The starting design was a nanobody modelled against an MmcQ/YjbR family DNA-binding protein from Sphingobacteriaceae, with its CDR2 and CDR3 laid across two helices and the adjoining loops.

Target sequence: MQDKTILALTFIRQVVLTLPDVYEQICFDTPAFYVNKNIFARLKEDGENLVIHTIEREKWMDKDPKTFFITDHYLKYKYMLVNLDRVEPEDLRQLLLTAFKTRASKTTLKKKH

Starting nanobody: EVQLVESGGGLVKPGGSLRLSCAASGFTFSSYNMAWFRQAPGKEREFVSAIFRDGLTLYARSVKGRFTISRDNAKNSLYLQMNSLRAEDTAVYYCAALRRLRIDARTGSSGYWGQGTLVTVSS

Predicted starting complex, target first:
């Protein structure tokens, strides 16, 4: 794993692994993050892009299409690709927290964190 | 024109403490995320700690709980308080300025490096 991937992955872990009912597992040979049984973020096999759950991808893609994009595979799904070399940490934190909140159960959202 | 200058390295016994400083100039310090990396003899440079412009801190597992990163934007300075030092902490420590989550110096497009300060932990 490249050094730039390690910093991005360390950032992601420190944002989400303190959240209730979040855990990390390997999915398609890369780290993936789940809340309850719902995946909400996954490192792509290229080590350069994060796949993240979002219901707002048009907003993000309009803001910066070089950083936030999709491929045809994701067209009918609520996921977006995020370029980890380009993304601002504040934007990535917002995306991660929103994905967690959208995918979490009502019970999980009531827990103190 | 951009400079990152580390200081505070030296020889210390196991269990001791050191405080590293990094003085920055030539760029808008408050707009950068800052990090410490280290390189032991014969090893690749490795991540130690980062502090983002919004105050979020990151630590490598090997130093978490022993090292504390901080910054003072008014003084354009980055700090690393190193406690409970061990022989395996012996390395040259580098200050880095990062715009984003980028840590790969080979691509060069978003960051700056200092020249390093030597920390030796030995009896």
């Amino acid at each position: 794993m490249q050094d730039k991937t390690i910093l991005a992955l360390t950032f992601i872990r420190q944002v989400v692994l303190t959240l209730p009912d979040v855990y990390e597992q390997i999915c398609f040979d890369t780290p993936a993050f789940y809340v309850n049984k719902n995946i909400f973020a996954r490192l792509k096999e290229d080590g350069e892009n994060l796949v993240i759950h979002t219901i707002e991808r048009e907003k993000w893609m309009d803001k910066d299409p070089k950083t936030f994009f999709i491929t045809d595979h994701y067209l009918k799904y609520k996921y977006m690709l995020v370029n980890l070399d380009r993304v601002e940490p504040e934007d990535l934190r917002q995306l991660l927290l929103t994905a967690f909140k959208t995918r979490a159960s009502k019970t999980t959202l009531k827990k103190k964190h | 024109e951009v400079q990152l200058v580390e200081s505070g390295g030296g020889l210390v016994k196991p269990g001791g403490s050191l405080r590293l400083s990094c003085a920055a100039s030539g760029f808008t310090f408050s707009s950068y995320n800052m990090a410490w990396f280290r390189q032991a003899p014969g090893k690749e440079r490795e991540f130690v700690s980062a502090i983002f412009r919004d105050g979020l801190t990151l630590y490598a597992r090997s130093v978490k709980g022993r090292f504390t990163i901080s910054r003072d934007n008014a003084k354009n300075s980055l700090y690393l308080q190193m406690n409970s030092l061990r022989a395996e902490d012996t390395a040259v420590y580098y200050c880095a300025a990062l715009r984003r989550l980028r840590i790969d110096a080979r691509t060069g497009s978003s960051g700056y490096w200092g020249q390093g300060t030597l920390v030796t932990v030995s009896s």

Residues are numbered sequentially along each chain, not by an antibody scheme. The target offered a hydrophobic patch made of L7, A8 and F11 on one helix and P89 on the other. The binder covered it with framework residue F47, with F52, L56 and L58 of CDR2, and with L101 and I103 of CDR3. At the rim, binder R53, D54 and R100 formed salt bridges with the target's charged stretch of E88, E90 and R93. All structures and effects on binding described here were computed, not measured.

Each step was made on the incumbent, the best design so far, and compared with it. The first, L101Y, replaced a leucine that rested against target A8, F11 and P89. The variant was predicted to bind worse and could not be placed reliably on the target. Tyrosine is longer than leucine and ends in a hydroxyl, so it may have fitted this nonpolar spot poorly.

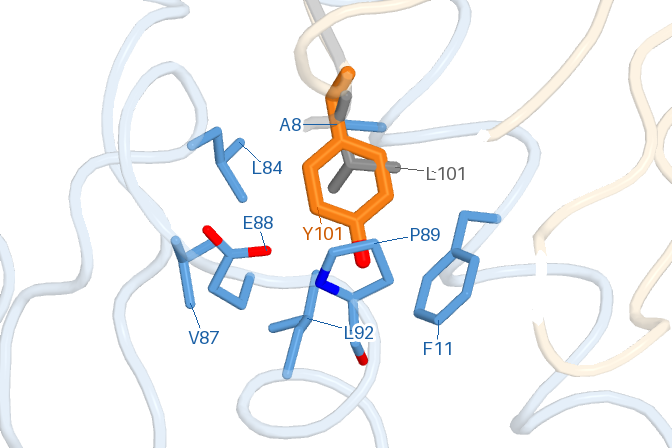
L101Y near target A8, F11 and P89, with the old side chain in gray, the new one in orange and target residues in blue. Each close-up shows one of several predicted models, with close polar atoms joined by dashes; the text follows the consensus of the predictions, so the two can differ.

The edit I103L exchanged the isoleucine lying against target L7 for its isomer. Predicted affinity decreased, and the binding geometry became uncertain. Since size and hydrophobicity were preserved, the likelier cause was shape: isoleucine branches next to the backbone, which may have helped hold this part of CDR3 extended.

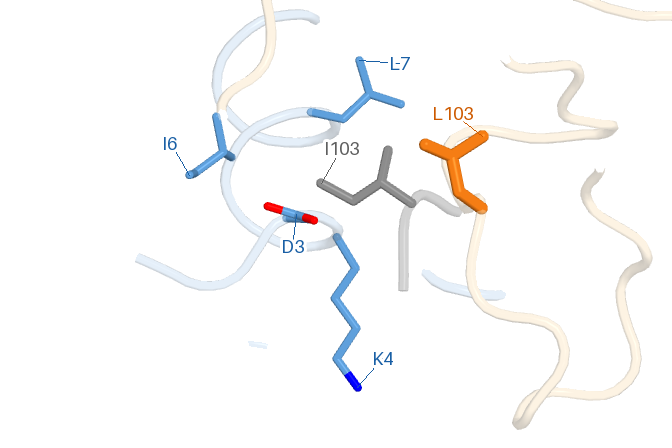
I103L beside target K4, I6 and L7.

In CDR2, R53H replaced the arginine that formed salt bridges with target E88 and E90. The predicted effect was negative, and no dependable arrangement of the complex emerged. Histidine is shorter and mostly uncharged at neutral pH, so it was probably a poor partner for these glutamates.

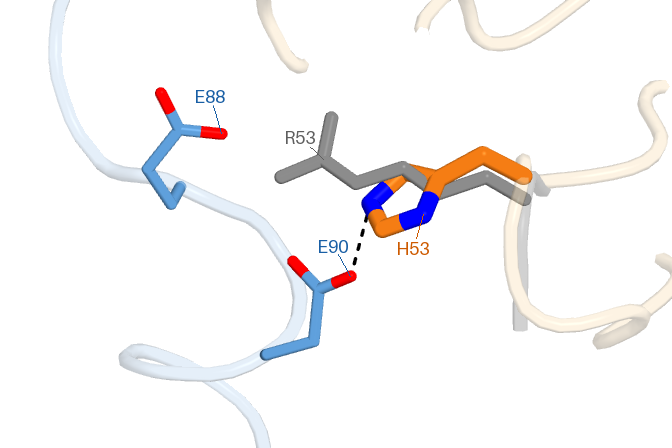
R53H with target E88 and E90.

The next step combined L58V and G108D. Binder L58 lay along target T10, F11 and Q14, while G108 had no lasting contact. The variant scored level with the incumbent and was not kept. Valine retained the leucine's partners, and the aspartate stayed out of the interface. Elsewhere, binder F47 reached target T10, and binder L101 and R102 gained hydrogen bonds to target A8 and T5, respectively, while binder R100 lost its bond to the backbone of target R86. A smaller side chain appeared sufficient at position 58.

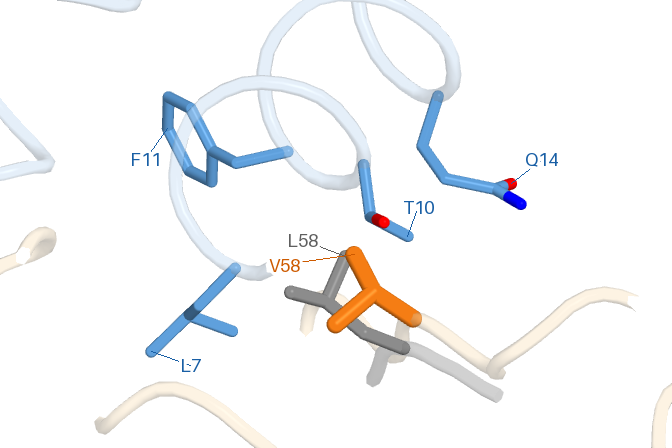
L58V against target T10, F11 and Q14.

L58T put a polar residue at the same position and came with D104E, which lengthened a CDR3 aspartate that only grazed target K4. The pair scored below the incumbent. Its placement was too uncertain for contacts to be read, so the loss could not be assigned to either edit.

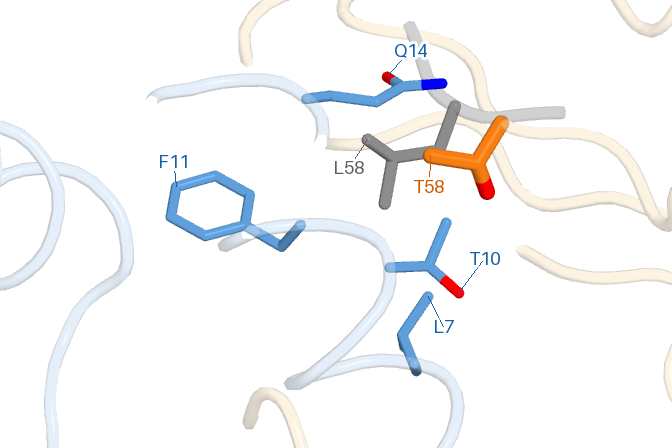
L58T facing target L7, T10, F11 and Q14.

R102L and I103V altered neighbors in CDR3, where the arginine had scarcely reached target D85 and the isoleucine lay against target L7. This variant was predicted to bind better and became the incumbent. L102 settled among target T5, E48, L84 and D85. V103 kept the L7 contact and formed a main-chain hydrogen bond with target K4, while binder L101 gained one with target A8 and also met L7. Leucine plausibly suited the nonpolar parts of the target's loops, and valine preserved branching next to the backbone with less bulk, but their contributions were not separated.

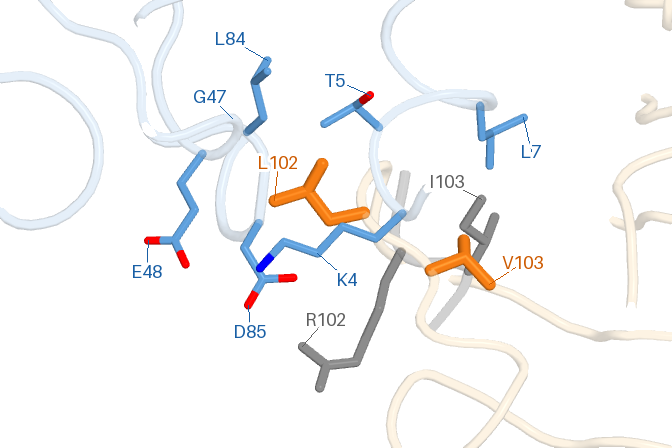
R102L and I103V among target K4, T5, L7, E48, L84 and D85.

L98T and R99K came next, earlier in the same loop. The leucine had only brushed target L7, and the arginine had no persistent partner on the target. Predicted affinity decreased sharply, and the complex had no well-defined geometry. Such sparse contacts did not explain so large a loss; one or both residues may have supported the conformation of CDR3.

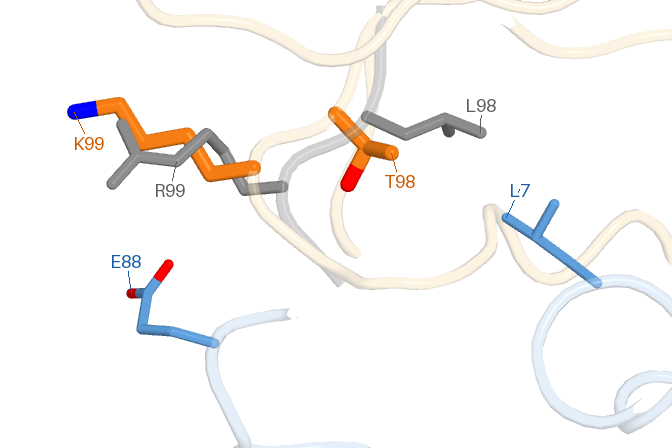
L98T and R99K, with the variant laid onto the earlier design's pose, near target L7 and E88.

L101I changed a leucine that now touched target L7, A8, F11 and P89 and shared a main-chain hydrogen bond with A8. The variant scored far below the incumbent and could not be positioned with confidence. Together with the tyrosine result, this suggested that the site required leucine's particular shape as well as its hydrophobicity.

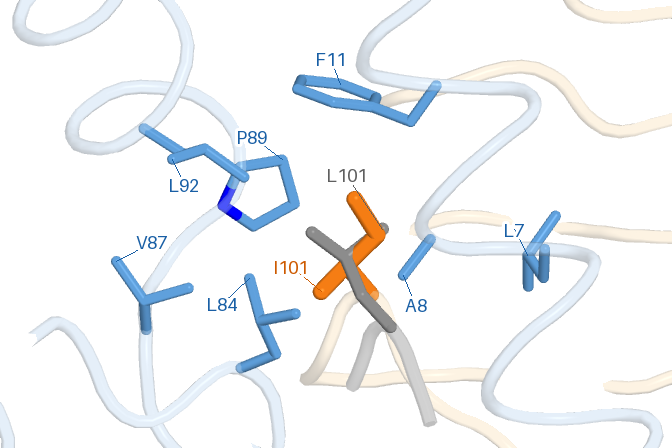
L101I surrounded by target L7, A8, F11 and P89.

L58T was then paired with L98I. Binder L58 still lay on target T10, F11 and Q14, and L98 was at the margin of target L7. The predicted effect was neutral, and the incumbent stayed. T58 kept T10 and Q14 but lost F11, while I98 closed on L7 as binder L101 and V103 withdrew from it. Gains and losses may have cancelled, and threonine at position 58 was tolerable in this setting.

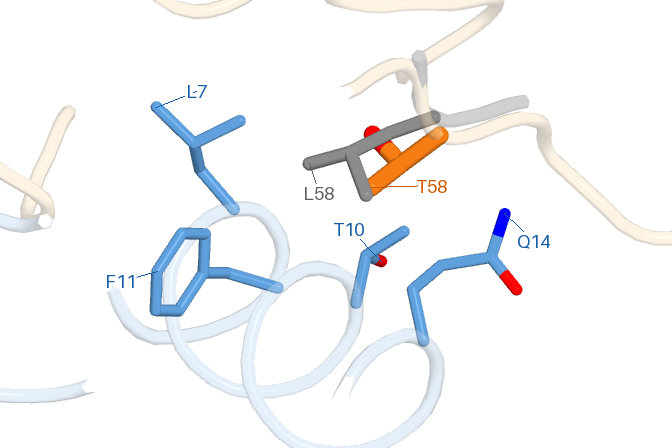
L58T alongside target L7, T10, F11 and Q14.

L56V shortened a CDR2 side chain that leaned on target F11. Predicted affinity increased, and the edit was carried forward. The valine made only glancing contact with target Q14, binder D54 lost its salt bridge to target R93, and binder L101 moved off F11. These changes did not account for the improvement, although a smaller residue may have let CDR2 sit more easily against the helix.

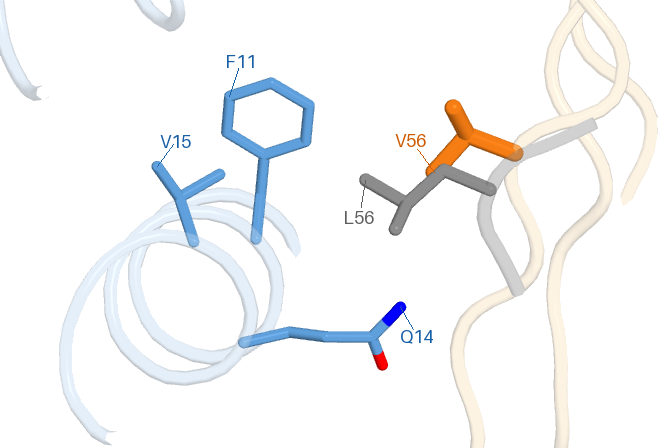
L56V near target F11, Q14 and V15.

R100G removed the side chain of a CDR3 arginine that by now lay against target D85 and hydrogen-bonded to its backbone. Predicted affinity was essentially unchanged, so the incumbent was retained. Glycine itself made little contact, but binder L101 gained a main-chain hydrogen bond with target L84, and binder F52 and L58 reached target L7. Binder L101 and V103 lost their packing with target P89 and L7, respectively. The arginine seemed dispensable, perhaps because the rearrangement compensated for it.

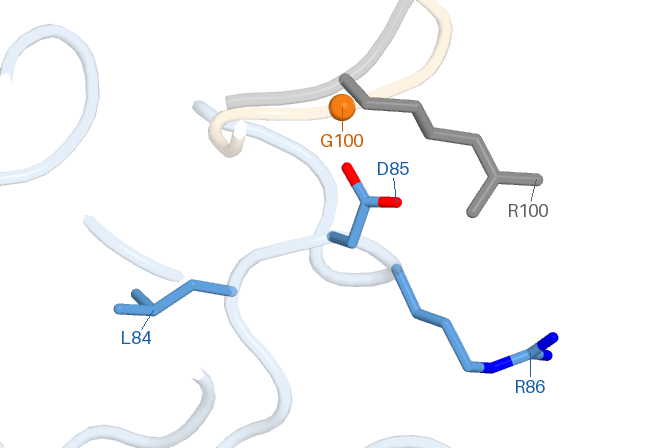
R100G beside target L84, D85 and R86.

The following step joined R53T, at the arginine paired with target E88, to L102R, at the leucine nestled among target T5, E48, L84 and D85. The variant was predicted to bind far worse. T53 had no stable contact. R102 kept much of the leucine's packing and added a salt bridge to target D85 and a hydrogen bond to the backbone of target G47, and binder D54 regained target R93. Losing the E88 pairing, confining a charged group between the loops, or both may have outweighed these gains.

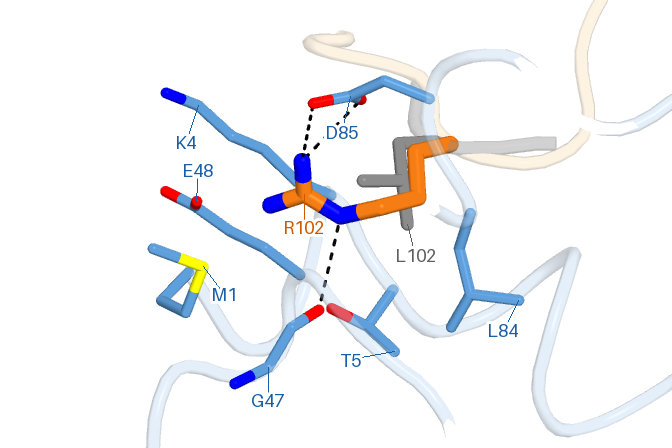
L102R among target K4, G47, E48, L84 and D85.

Y59F took the hydroxyl from a CDR2 tyrosine at the fringe of target T10 and Q14. The variant scored about the same as the incumbent and was set aside. Phenylalanine remained just as peripheral, suggesting that the hydroxyl contributed little.

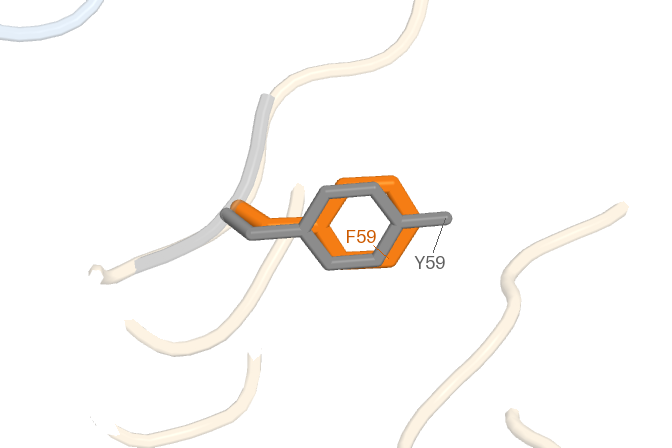
Y59F, with no target residue close enough to be drawn.

F52L was combined with R100G. The CDR2 phenylalanine had covered target F11 and P89, and the arginine had engaged target D85. The predicted effect was positive, and both edits entered the incumbent. L52 kept F11 and P89, while G100 only skimmed target L84 and D85. Binder F37 and A50 now met target L7, and binder D54 met P89, although binder L58 and L101 gave up some packing. Because R100G alone had been neutral, the gain probably came from F52L or its combination with glycine, the smaller residues letting the nanobody's body approach the helix.

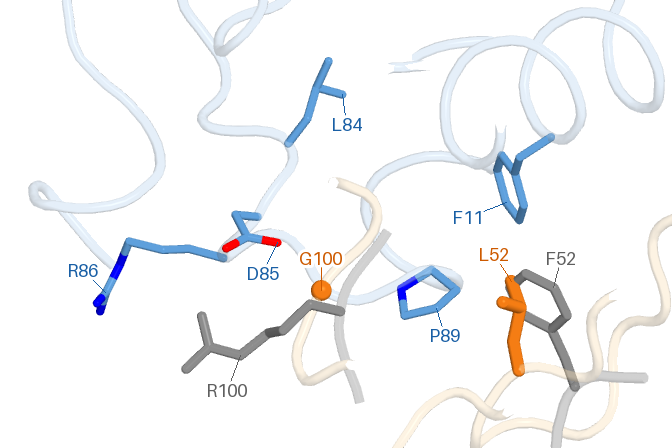
F52L and R100G with target F11, L84, D85 and P89.

G100D placed a carboxylate where the glycine lightly touched target L84 and D85. The variant scored far below the incumbent. D100 pressed against the likewise negative D85, and the binder shifted. Its L101 lost backbone hydrogen bonds to target L84 and D85, and its F37 left target L7. Since both arginine and glycine had been accepted here, charge repulsion was a likelier cause than bulk.

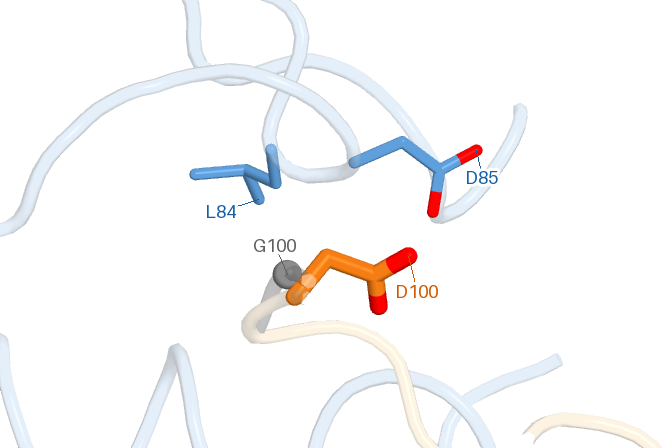
G100D next to target L84 and D85.

D54S and L102R were made together. The aspartate had rested on target P89, close to the like charge of E90, and the leucine had occupied its site between the target's loops, with a backbone hydrogen bond to D85. Predicted affinity decreased. S54 hardly reached P89. R102 formed a salt bridge with target D85 but lay near the positive target K4; binder D104 paired with that lysine, and binder L101 lost its bond to D85. Either reduced packing at position 54 or the added charge at 102 could have been responsible.

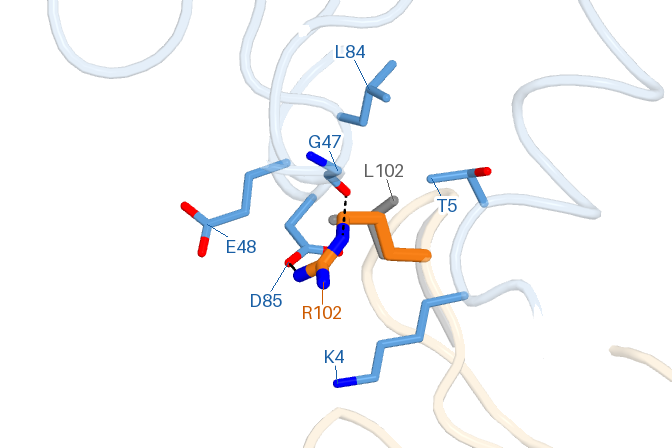
L102R near target K4, G47, E48, L84 and D85.

V56L and L102R restored two starting residues, replacing a valine that now lay on target F11 and the leucine between the target's loops. The predicted effect was strongly negative. L56 still touched F11, and R102 again paired with target D85 while sitting close to target K4. Binder L58 and L101 regained some packing, but binder F37 and A50 lost target L7, and binder D54 lost target P89. The larger side chains may have held the nanobody away from the helices. The earlier result for L56V implicated position 56, though both edits could have contributed.

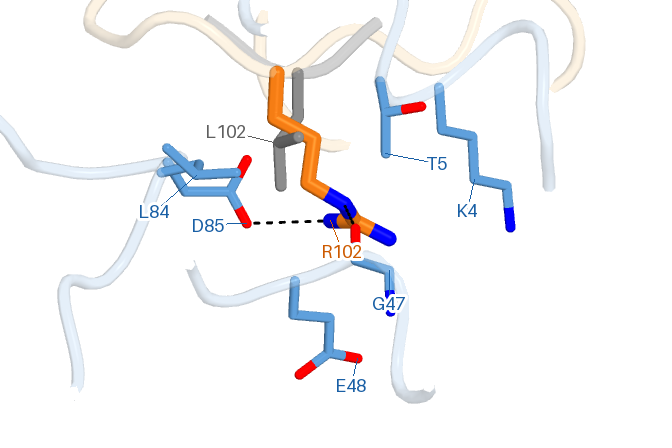
L102R with target K4, T5, E48, L84 and D85.

The best design of the series carried F52L, L56V, R100G, R102L and I103V. It was predicted to bind far better than the start, and its interface was modelled with confidence.

Its sequence: EVQLVESGGGLVKPGGSLRLSCAASGFTFSSYNMAWFRQAPGKEREFVSAILRDGVTLYARSVKGRFTISRDNAKNSLYLQMNSLRAEDTAVYYCAALRGLLVDARTGSSGYWGQGTLVTVSS

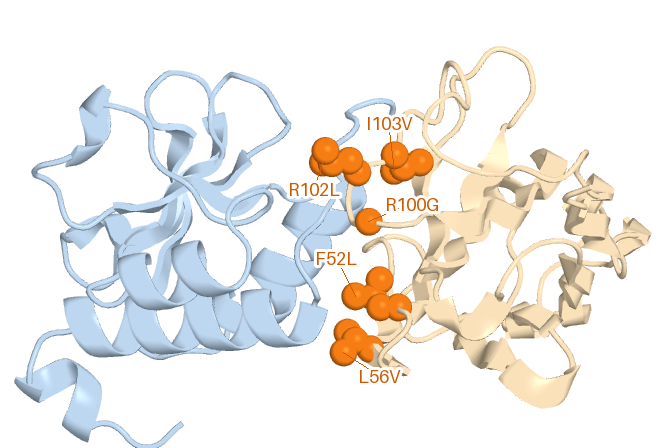
The whole final complex, with the target in pale blue, the binder in pale orange and the side chains that differ from the start as orange spheres.

Against this target, the predictions favored compact nonpolar side chains over the helices and close backbone contact around CDR3. Binder F37, F47 and A50 enclosed target L7, while binder L52, V56 and L58 covered target F11, with some latitude at position 58. In CDR3, the preferred run was leucine at 101, leucine at 102 and a small branched residue, valine, at 103. Its backbone hydrogen-bonded to target K4, A8, L84 and D85. At the rim, the best design kept an arginine at binder position 53 for target E88, and a backbone hydrogen bond between binder T57 and target Q14.

The predictions disfavored an acidic residue at binder position 100 opposite target D85, extra bulk at 56, tyrosine or isoleucine at 101, and leucine at 103. Every variant that replaced binder R53 or returned arginine to 102 also scored lower, although the latter edit was never made alone. A new salt bridge was thus no assurance of better predicted binding, and even an exchange between isomers could be costly.